# Tuning an antibody against a Shewanella STAS domain protein

Target, a STAS domain-containing protein from Shewanella: MSKDAIGFGSELTIRNIQDAHHLLSDKLHQNQPLVLDLSGLIKADTAGAQLLFLTYLHCQQQAIPLHWLGTSPELAGQLAALGIMIPGLGSEQ

Starting antibody Fv: VH: QVQLQESGPGLVKPSETLSLTCTVSGGSVSLNDRSWIRQPPGKGLEWIGYISPSGSTNYNPSLKSRVTISVDTAKNQFSLNLNSVTAADTAVYYCARGAIILYPTKILQSALDVWGQGTPVTVSS VL: DIVMTQSPLSLPVTPGEPASMSCRSSQSLVDSEGVNLLDWYLQKPGQSPQLLIYLASFRVSGVSDRFSGSGSGTNFTLKISRVEAEDVGVYYCMQSFQSTYTFGPGTKVDIK

This is the structural model for those sequences.
Amino acid sequence: MSKDAIGFGSELTIRNIQDAHHLLSDKLHQNQPLVLDLSGLIKADTAGAQLLFLTYLHCQQQAIPLHWLGTSPELAGQLAALGIMIPGLGSEQ
Amino acid sequence: QVQLQESGPGLVKPSETLSLTCTVSGGSVSLNDRSWIRQPPGKGLEWIGYISPSGSTNYNPSLKSRVTISVDTAKNQFSLNLNSVTAADTAVYYCARGAIILYPTKILQSALDVWGQGTPVTVSS
Amino acid sequence: DIVMTQSPLSLPVTPGEPASMSCRSSQSLVDSEGVNLLDWYLQKPGQSPQLLIYLASFRVSGVSDRFSGSGSGTNFTLKISRVEAEDVGVYYCMQSFQSTYTFGPGTKVDIK
Repeated sequence: MSKDAIGFGSELTIRNIQDAHHLLSDKLHQNQPLVLDLSGLIKADTAGAQLLFLTYLHCQQQAIPLHWLGTSPELAGQLAALGIMIPGLGSEQ
Repeated sequence: QVQLQESGPGLVKPSETLSLTCTVSGGSVSLNDRSWIRQPPGKGLEWIGYISPSGSTNYNPSLKSRVTISVDTAKNQFSLNLNSVTAADTAVYYCARGAIILYPTKILQSALDVWGQGTPVTVSS
Repeated sequence: DIVMTQSPLSLPVTPGEPASMSCRSSQSLVDSEGVNLLDWYLQKPGQSPQLLIYLASFRVSGVSDRFSGSGSGTNFTLKISRVEAEDVGVYYCMQSFQSTYTFGPGTKVDIK
């Protein structure tokens, strides 16, 4: 499972959002469980947070199992500004 | 940054309707569950009810017969009407946002992560 | 209806020392997936409540790691590892297991 995880490197922002979107779209077309490795994200903006949220909504609507790994305080902060929380994303439990 | 601001009359006569509005800025009123909470002087918090993005409502059973919560998406606002008020309805009234919690298998919205500053309402004859 | 209780109702504290408070519910707050539907709020003097902890144990982004929540079922604890002056206020727990939410009566934290 973890070696099939999708990572975005150190940032998920408007600067790399098209690459991130293409990577996610290719995986979602396979209609198989999706694992997102969010560890190592030290930079995120609203576009990155919105992409993650929309990916979650798509998976919910299509009954695609979605899991995530790691923590990202910066992404957690951006999601929180949108009124969205992922348990454990801001810090280790 | 999302901000919530309550507005409405601070003084309401007994038997009349208390009407409050919460204005949402920095975000959309249609994205999250929206709650009203009150706090009588010197007392604790009492949850009044919420409205969901779909328009579904849930109300505190003790207030349910008198409460209506509604949304005006064009004005980016949501509102509280409390009918037939008495002195027991004197309180500070808060509006709040339900955070969207993405648990792996479901969405939860019960946690109130952003609150307005509160507006005092006195019911006096 | 779920009854929420908190103890102590008044908690005098000394800056720099730990503090602990509890919240209890008349029935289990655990859902079918093992999630504890209990949140913690702080209302500082003259301010609106602010969310500290959700789902019993998760800190809101930006809340100090001096705060920690624990517990399950009917018995929950909020701890402050080192009290600071800005921690003064009333701490409320809230259940959301039912579709209609209930706050506890609050624990008032004050400096000795």

The target site combines helical residues, including F53, Y56 and Q60, with a loop running from G83 through M85 and P87 toward Q93. The antibody meets it mainly through heavy-chain CDR-H3 and the light-chain CDR-L2 region. Numbering is sequential along each chain.

All structures and outcomes here are predictions, with no binding measurements behind them. Each variant is compared with the parent sequence, the best design up to that point.

## 1. Light-chain Y54G + L55F

What happens when framework Y54 loses its side chain and neighboring L55 becomes aromatic?

Result: The variant comes out far behind in the prediction, with no reliable placement on the target. Light-chain Y54 packs against target M85 and P87 in the parent, while L55 only grazes P87. Losing the ring is a plausible cause, but neither mutation is isolated.

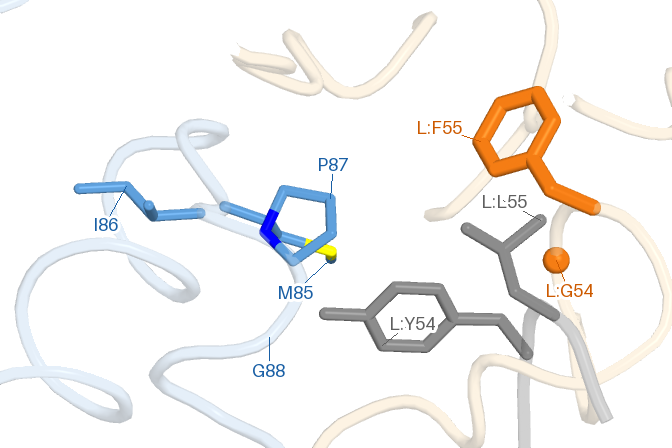
Light-chain Y54G + L55F near target M85 and P87, with old side chains gray, new ones orange and target residues blue. The close-ups each come from a single predicted structure, whose polar contacts are dashed; the text goes by what most predictions agree on, which may be fewer bonds.

## 2. Heavy-chain R97S + L102F

How does CDR-H3 fare with a small residue at 97 and a ring at 102?

Result: It falls far behind, and no dependable complex emerges. The parent's heavy-chain L102 nestles among target F53, Y56, I84 and I86, whereas R97 has only marginal contacts. Phenylalanine may crowd this hydrophobic pocket, though both mutations could contribute.

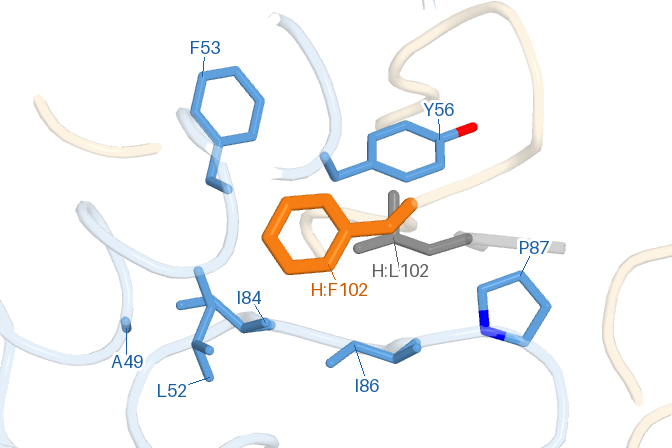
Heavy-chain L102F among target F53, Y56, I84 and I86.

## 3. Heavy-chain A99Y + P104M

What do two larger side chains in CDR-H3 do?

Result: The prediction puts this pair far behind, without a trustworthy binding mode. In the parent, heavy-chain A99 rests against target M85, and P104 skims target Y56, L66 and W68. Tyrosine may not fit, or replacing proline may alter the loop.

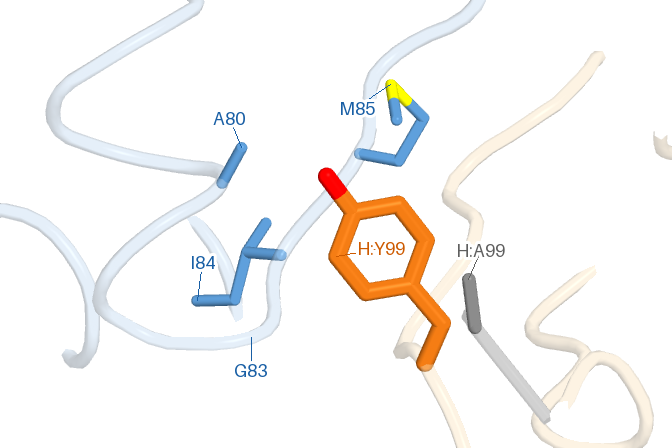
Heavy-chain A99Y near target G83, I84 and M85.

## 4. Heavy-chain R97S + light-chain Y54M

What follows when R97 shrinks and a flexible methionine replaces Y54?

Result: The variant trails by a wide margin and cannot be placed reliably. Methionine is hydrophobic but lacks the flat face that light-chain Y54 offers target M85 and P87. That may matter, although heavy-chain R97S clouds the interpretation.

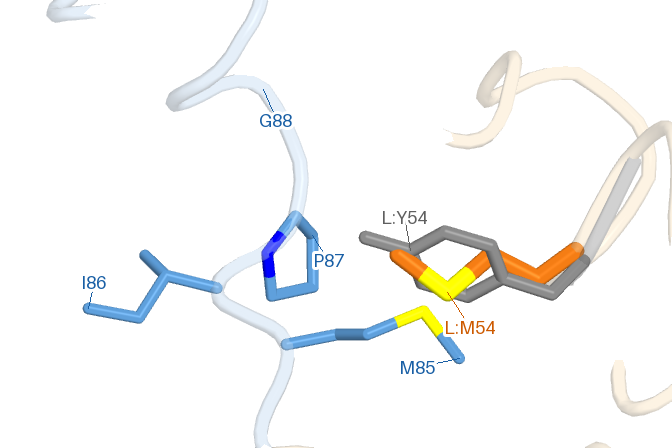
Light-chain Y54M, overlaid on the parent's pose, near target M85 and P87.

## 5. Heavy-chain L31K + light-chain S61N

What is the effect of a lysine in CDR-H1 and an asparagine in CDR-L2?

Result: This variant comes out ahead in the prediction and becomes the parent sequence. Heavy-chain K31 only brushes target L82, as leucine did. Light-chain N61 packs against target A76 and G90, where serine made only glancing contact.

Light-chain R59 also gains a hydrogen bond to the target E92 backbone, and heavy-chain I101 picks up target M85 as heavy-chain D113 leaves it. Asparagine's longer reach may help, but the credit belongs to the pair.

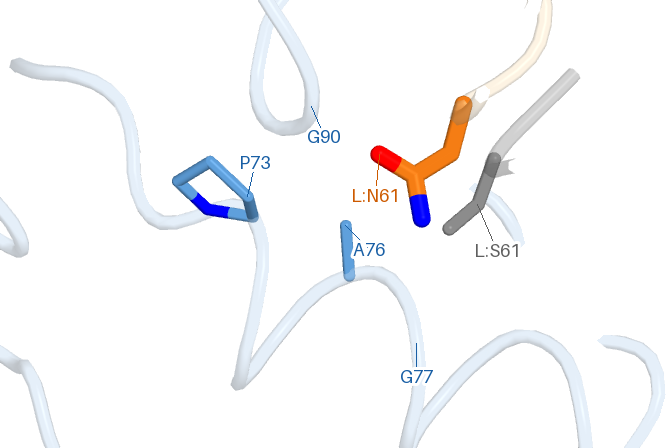
Light-chain S61N near target P73, A76, G77 and G90.

## 6. Heavy-chain Y103I

How does a branched aliphatic residue compare with tyrosine here?

Result: The two come out about level, so the parent stays. Heavy-chain I103 keeps the hydrogen bond to target Y56, which uses the antibody's backbone, and adds packing on target P87. Hydrogen bonds from heavy-chain N32 and R97 and light-chain R59 disappear, perhaps offsetting that gain.

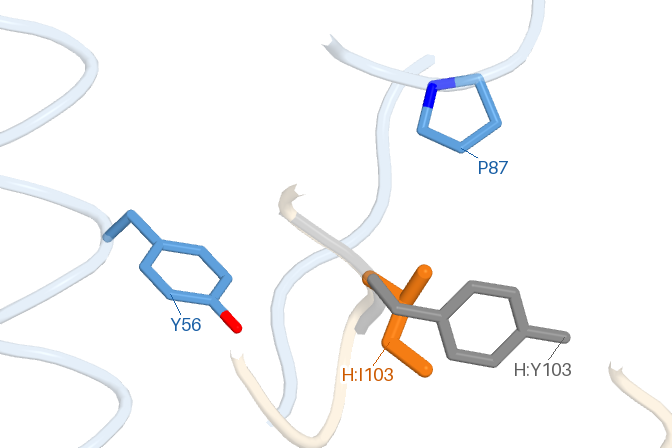
Heavy-chain Y103I beside target Y56 and P87.

## 7. Light-chain Y54F + S57P

What happens when Y54 loses its hydroxyl and proline enters CDR-L2?

Result: The prediction is essentially a tie, and neither mutation is kept. Light-chain F54 still packs on target M85 and P87, suggesting that the hydroxyl is dispensable. Light-chain P57, like serine, scarcely reaches target Q93.

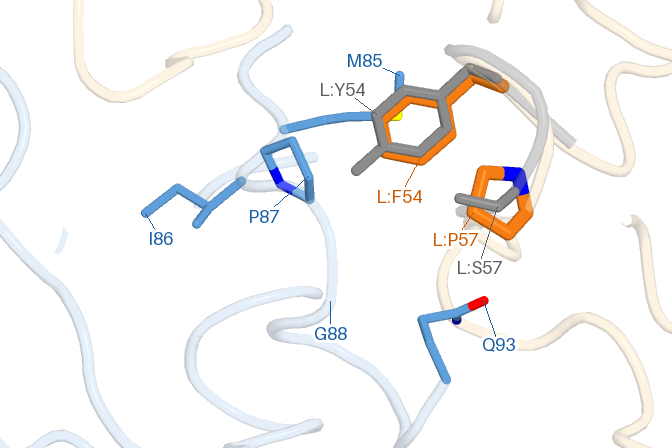
Light-chain Y54F + S57P near target M85, P87 and Q93.

## 8. Light-chain Y54R

What does arginine do at this framework position?

Result: It lands far behind, leaving no credible pose. A flexible, charged side chain probably makes a poor substitute for the ring against nonpolar target M85 and P87. This single mutation shows that the position matters by itself.

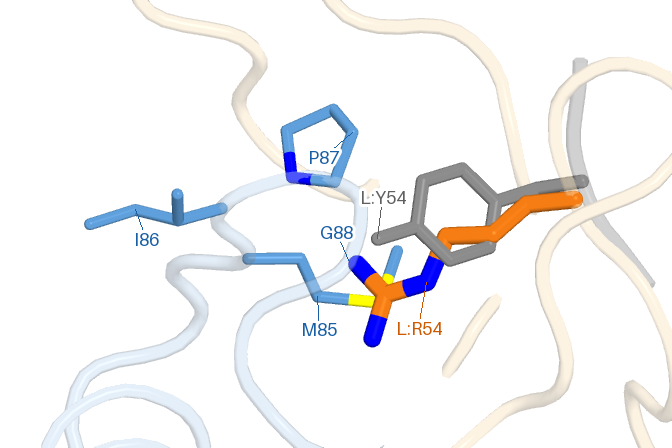
Light-chain Y54R, overlaid on the parent's pose, near target M85 and P87.

## 9. Heavy-chain L102R

How does a positive charge fare in place of leucine?

Result: Arginine comes out far behind, and the predicted complex becomes uncertain. The pocket formed by target F53, Y56, I84 and I86 offers no acidic partner, so burying a long, charged side chain there is probably costly.

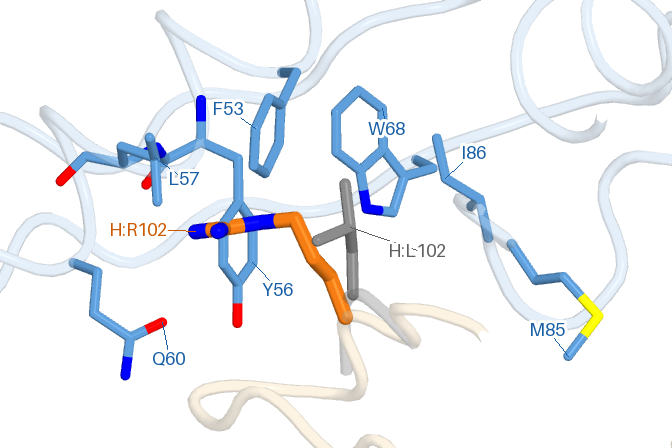
Heavy-chain L102R, overlaid on the parent's pose, near target F53, Y56 and I86.

## 10. Heavy-chain P104V

What changes when valine replaces this loop proline?

Result: The variant runs about even with the parent and is not adopted. Both residues merely graze target Y56 and L66, while light-chain N61 loses its packing on target G90. The loop apparently does not require proline.

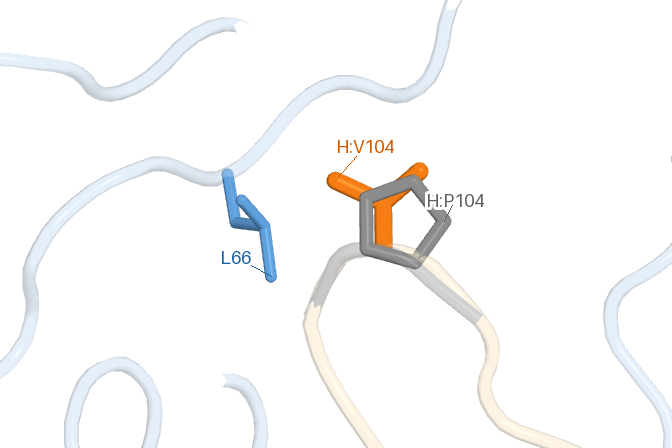
Heavy-chain P104V near target L66.

## 11. Heavy-chain P104L + light-chain S57A

What about leucine at 104, paired with alanine in CDR-L2?

Result: The pair finishes far behind, with no reliable pose. Heavy-chain P104 and light-chain S57 lie at the fringe of the parent's interface, and each has tolerated another substitution. The contacts do not explain this drop.

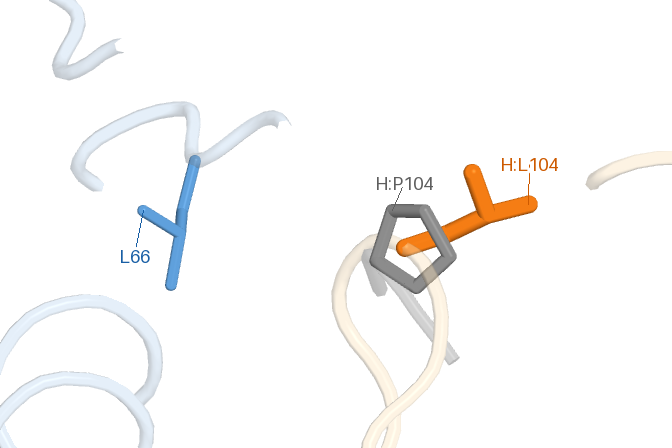
Heavy-chain P104L near target L66.

## 12. Heavy-chain R97S + L102A

What happens when both CDR-H3 side chains shrink?

Result: The variant comes out behind in the prediction. Heavy-chain S97 loses arginine's hydrogen bond to the target A80 backbone. Heavy-chain A102 retains its backbone pairing with target M85 and packing on Y56, but no longer packs on F53, I84 or I86. Heavy-chain I100 picks up target F53, yet the pocket probably remains underfilled. Either mutation could contribute.

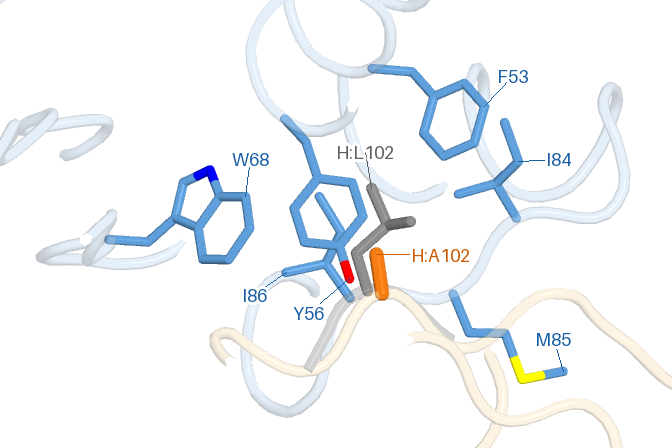
Heavy-chain L102A among target F53, Y56, I84 and I86.

## 13. Heavy-chain L102F

How does phenylalanine fare at 102 with R97 left in place?

Result: It drops far behind and yields no dependable pose, so this mutation is damaging by itself. Hydrophobicity seems insufficient: the pocket at target F53, Y56, I84 and I86 probably fits leucine better than a rigid ring.

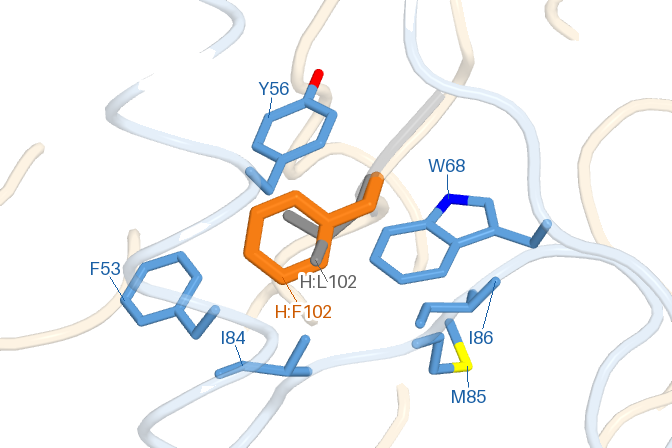
Heavy-chain L102F, overlaid on the parent's pose, among target F53, Y56, I84 and I86.

## 14. Heavy-chain T105G + S110G

What do two glycines do to CDR-H3?

Result: The prediction places them ahead, and both enter the parent sequence. Where threonine only brushed target Y56 and Q60, the heavy-chain G105 backbone hydrogen-bonds to Q60. Heavy-chain 110 has no lasting target contact before or after.

Heavy-chain K31 gains a hydrogen bond to the target L82 backbone, while light-chain N61 loses target G90. Glycine's backbone freedom may let the loop settle closer, though neither mutation is tested alone.

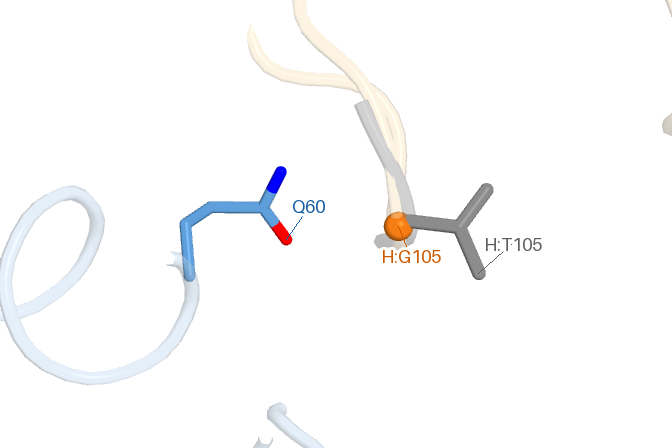
Heavy-chain T105G near target Q60.

## 15. Heavy-chain P104E

How does an acidic residue compare with proline here?

Result: Glutamate comes out ahead and joins the parent sequence. It only grazes target Y56, much as proline grazed L66. Nearby, however, heavy-chain Y103 gains packing on target P87, and the heavy-chain G105 backbone hydrogen-bonds to target Y56, while heavy-chain K31 loses its bond. The benefit may come from a shift in the loop, although valine's tie on an earlier parent suggests that removing proline is not enough.

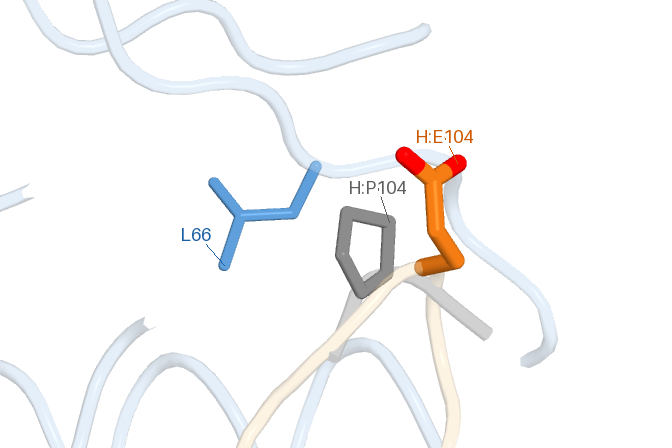
Heavy-chain P104E near target L66.

## 16. Heavy-chain K106L + light-chain Y54T

What follows from leucine in CDR-H3 and threonine in the framework?

Result: This combination falls far behind. Heavy-chain L106 loses the backbone hydrogen bond that K106 made to target Y56. Light-chain T54 still packs on target M85 but loses P87, and new packing of light-chain V60 on M85 does not compensate. Either loss could matter.

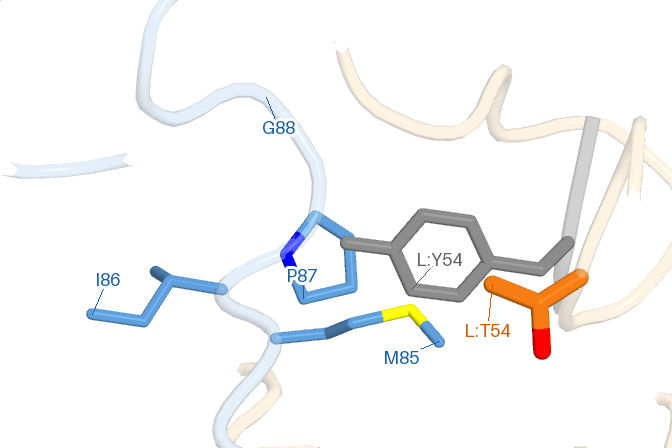
Light-chain Y54T near target M85 and P87.

## 17. Light-chain D31N

What does removing a negative charge from CDR-L1 do?

Result: The variant comes out behind in the prediction, and the parent stays. Neither residue makes lasting contact with the target, so the contacts offer no explanation.

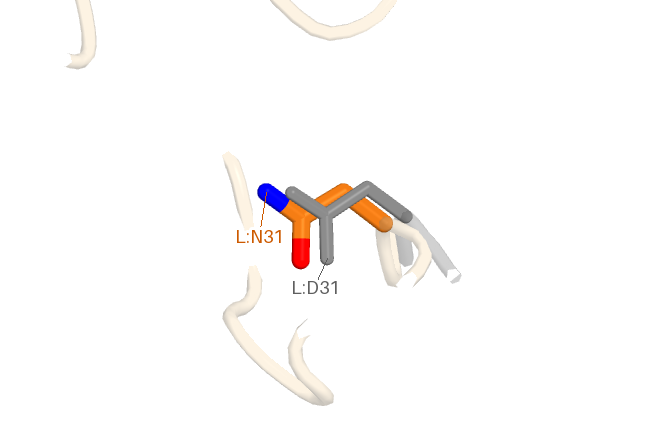
Light-chain D31N, with no target residue close enough to be drawn.

## The resulting design

The best design carries heavy-chain L31K + P104E + T105G + S110G and light-chain S61N. It comes out far ahead of the start, with a confidently predicted interface.

Final sequence: VH: QVQLQESGPGLVKPSETLSLTCTVSGGSVSKNDRSWIRQPPGKGLEWIGYISPSGSTNYNPSLKSRVTISVDTAKNQFSLNLNSVTAADTAVYYCARGAIILYEGKILQGALDVWGQGTPVTVSS VL: DIVMTQSPLSLPVTPGEPASMSCRSSQSLVDSEGVNLLDWYLQKPGQSPQLLIYLASFRVNGVSDRFSGSGSGTNFTLKISRVEAEDVGVYYCMQSFQSTYTFGPGTKVDIK

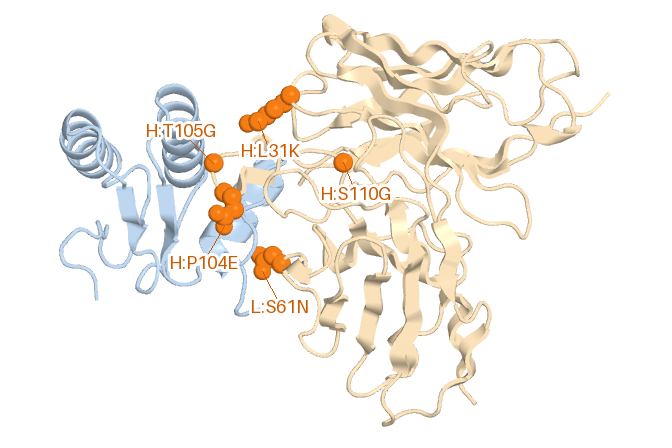
The whole final complex, with the target pale blue, the antibody pale orange and side chains that differ from the start as orange spheres.

## What this target wants

The predictions favor leucine at heavy-chain 102, filling the pocket of target F53, Y56, I84 and I86. They also favor an aromatic ring, tyrosine or phenylalanine, at light-chain 54 against target M85 and P87. Heavy-chain A99, I101 and I107 and light-chain F58 add nonpolar packing.

Backbone geometry appears important too. Heavy-chain I100 and L102 pair with the target loop's backbone, while the backbones of heavy-chain Y103, G105 and K106 hydrogen-bond to target Y56. The favored CDR-H3 has glutamate at 104 and glycines at 105 and 110. Around the rim, polar heavy-chain N32 and R97 and light-chain R59 and N61 hydrogen-bond to the target's backbone.

The predictions argue against arginine or phenylalanine at heavy-chain 102, arginine at light-chain 54, and light-chain D31N. Heavy-chain R97S, L102A and A99Y, and other nonaromatic residues at light-chain 54, also warrant caution, though they appear only in combinations.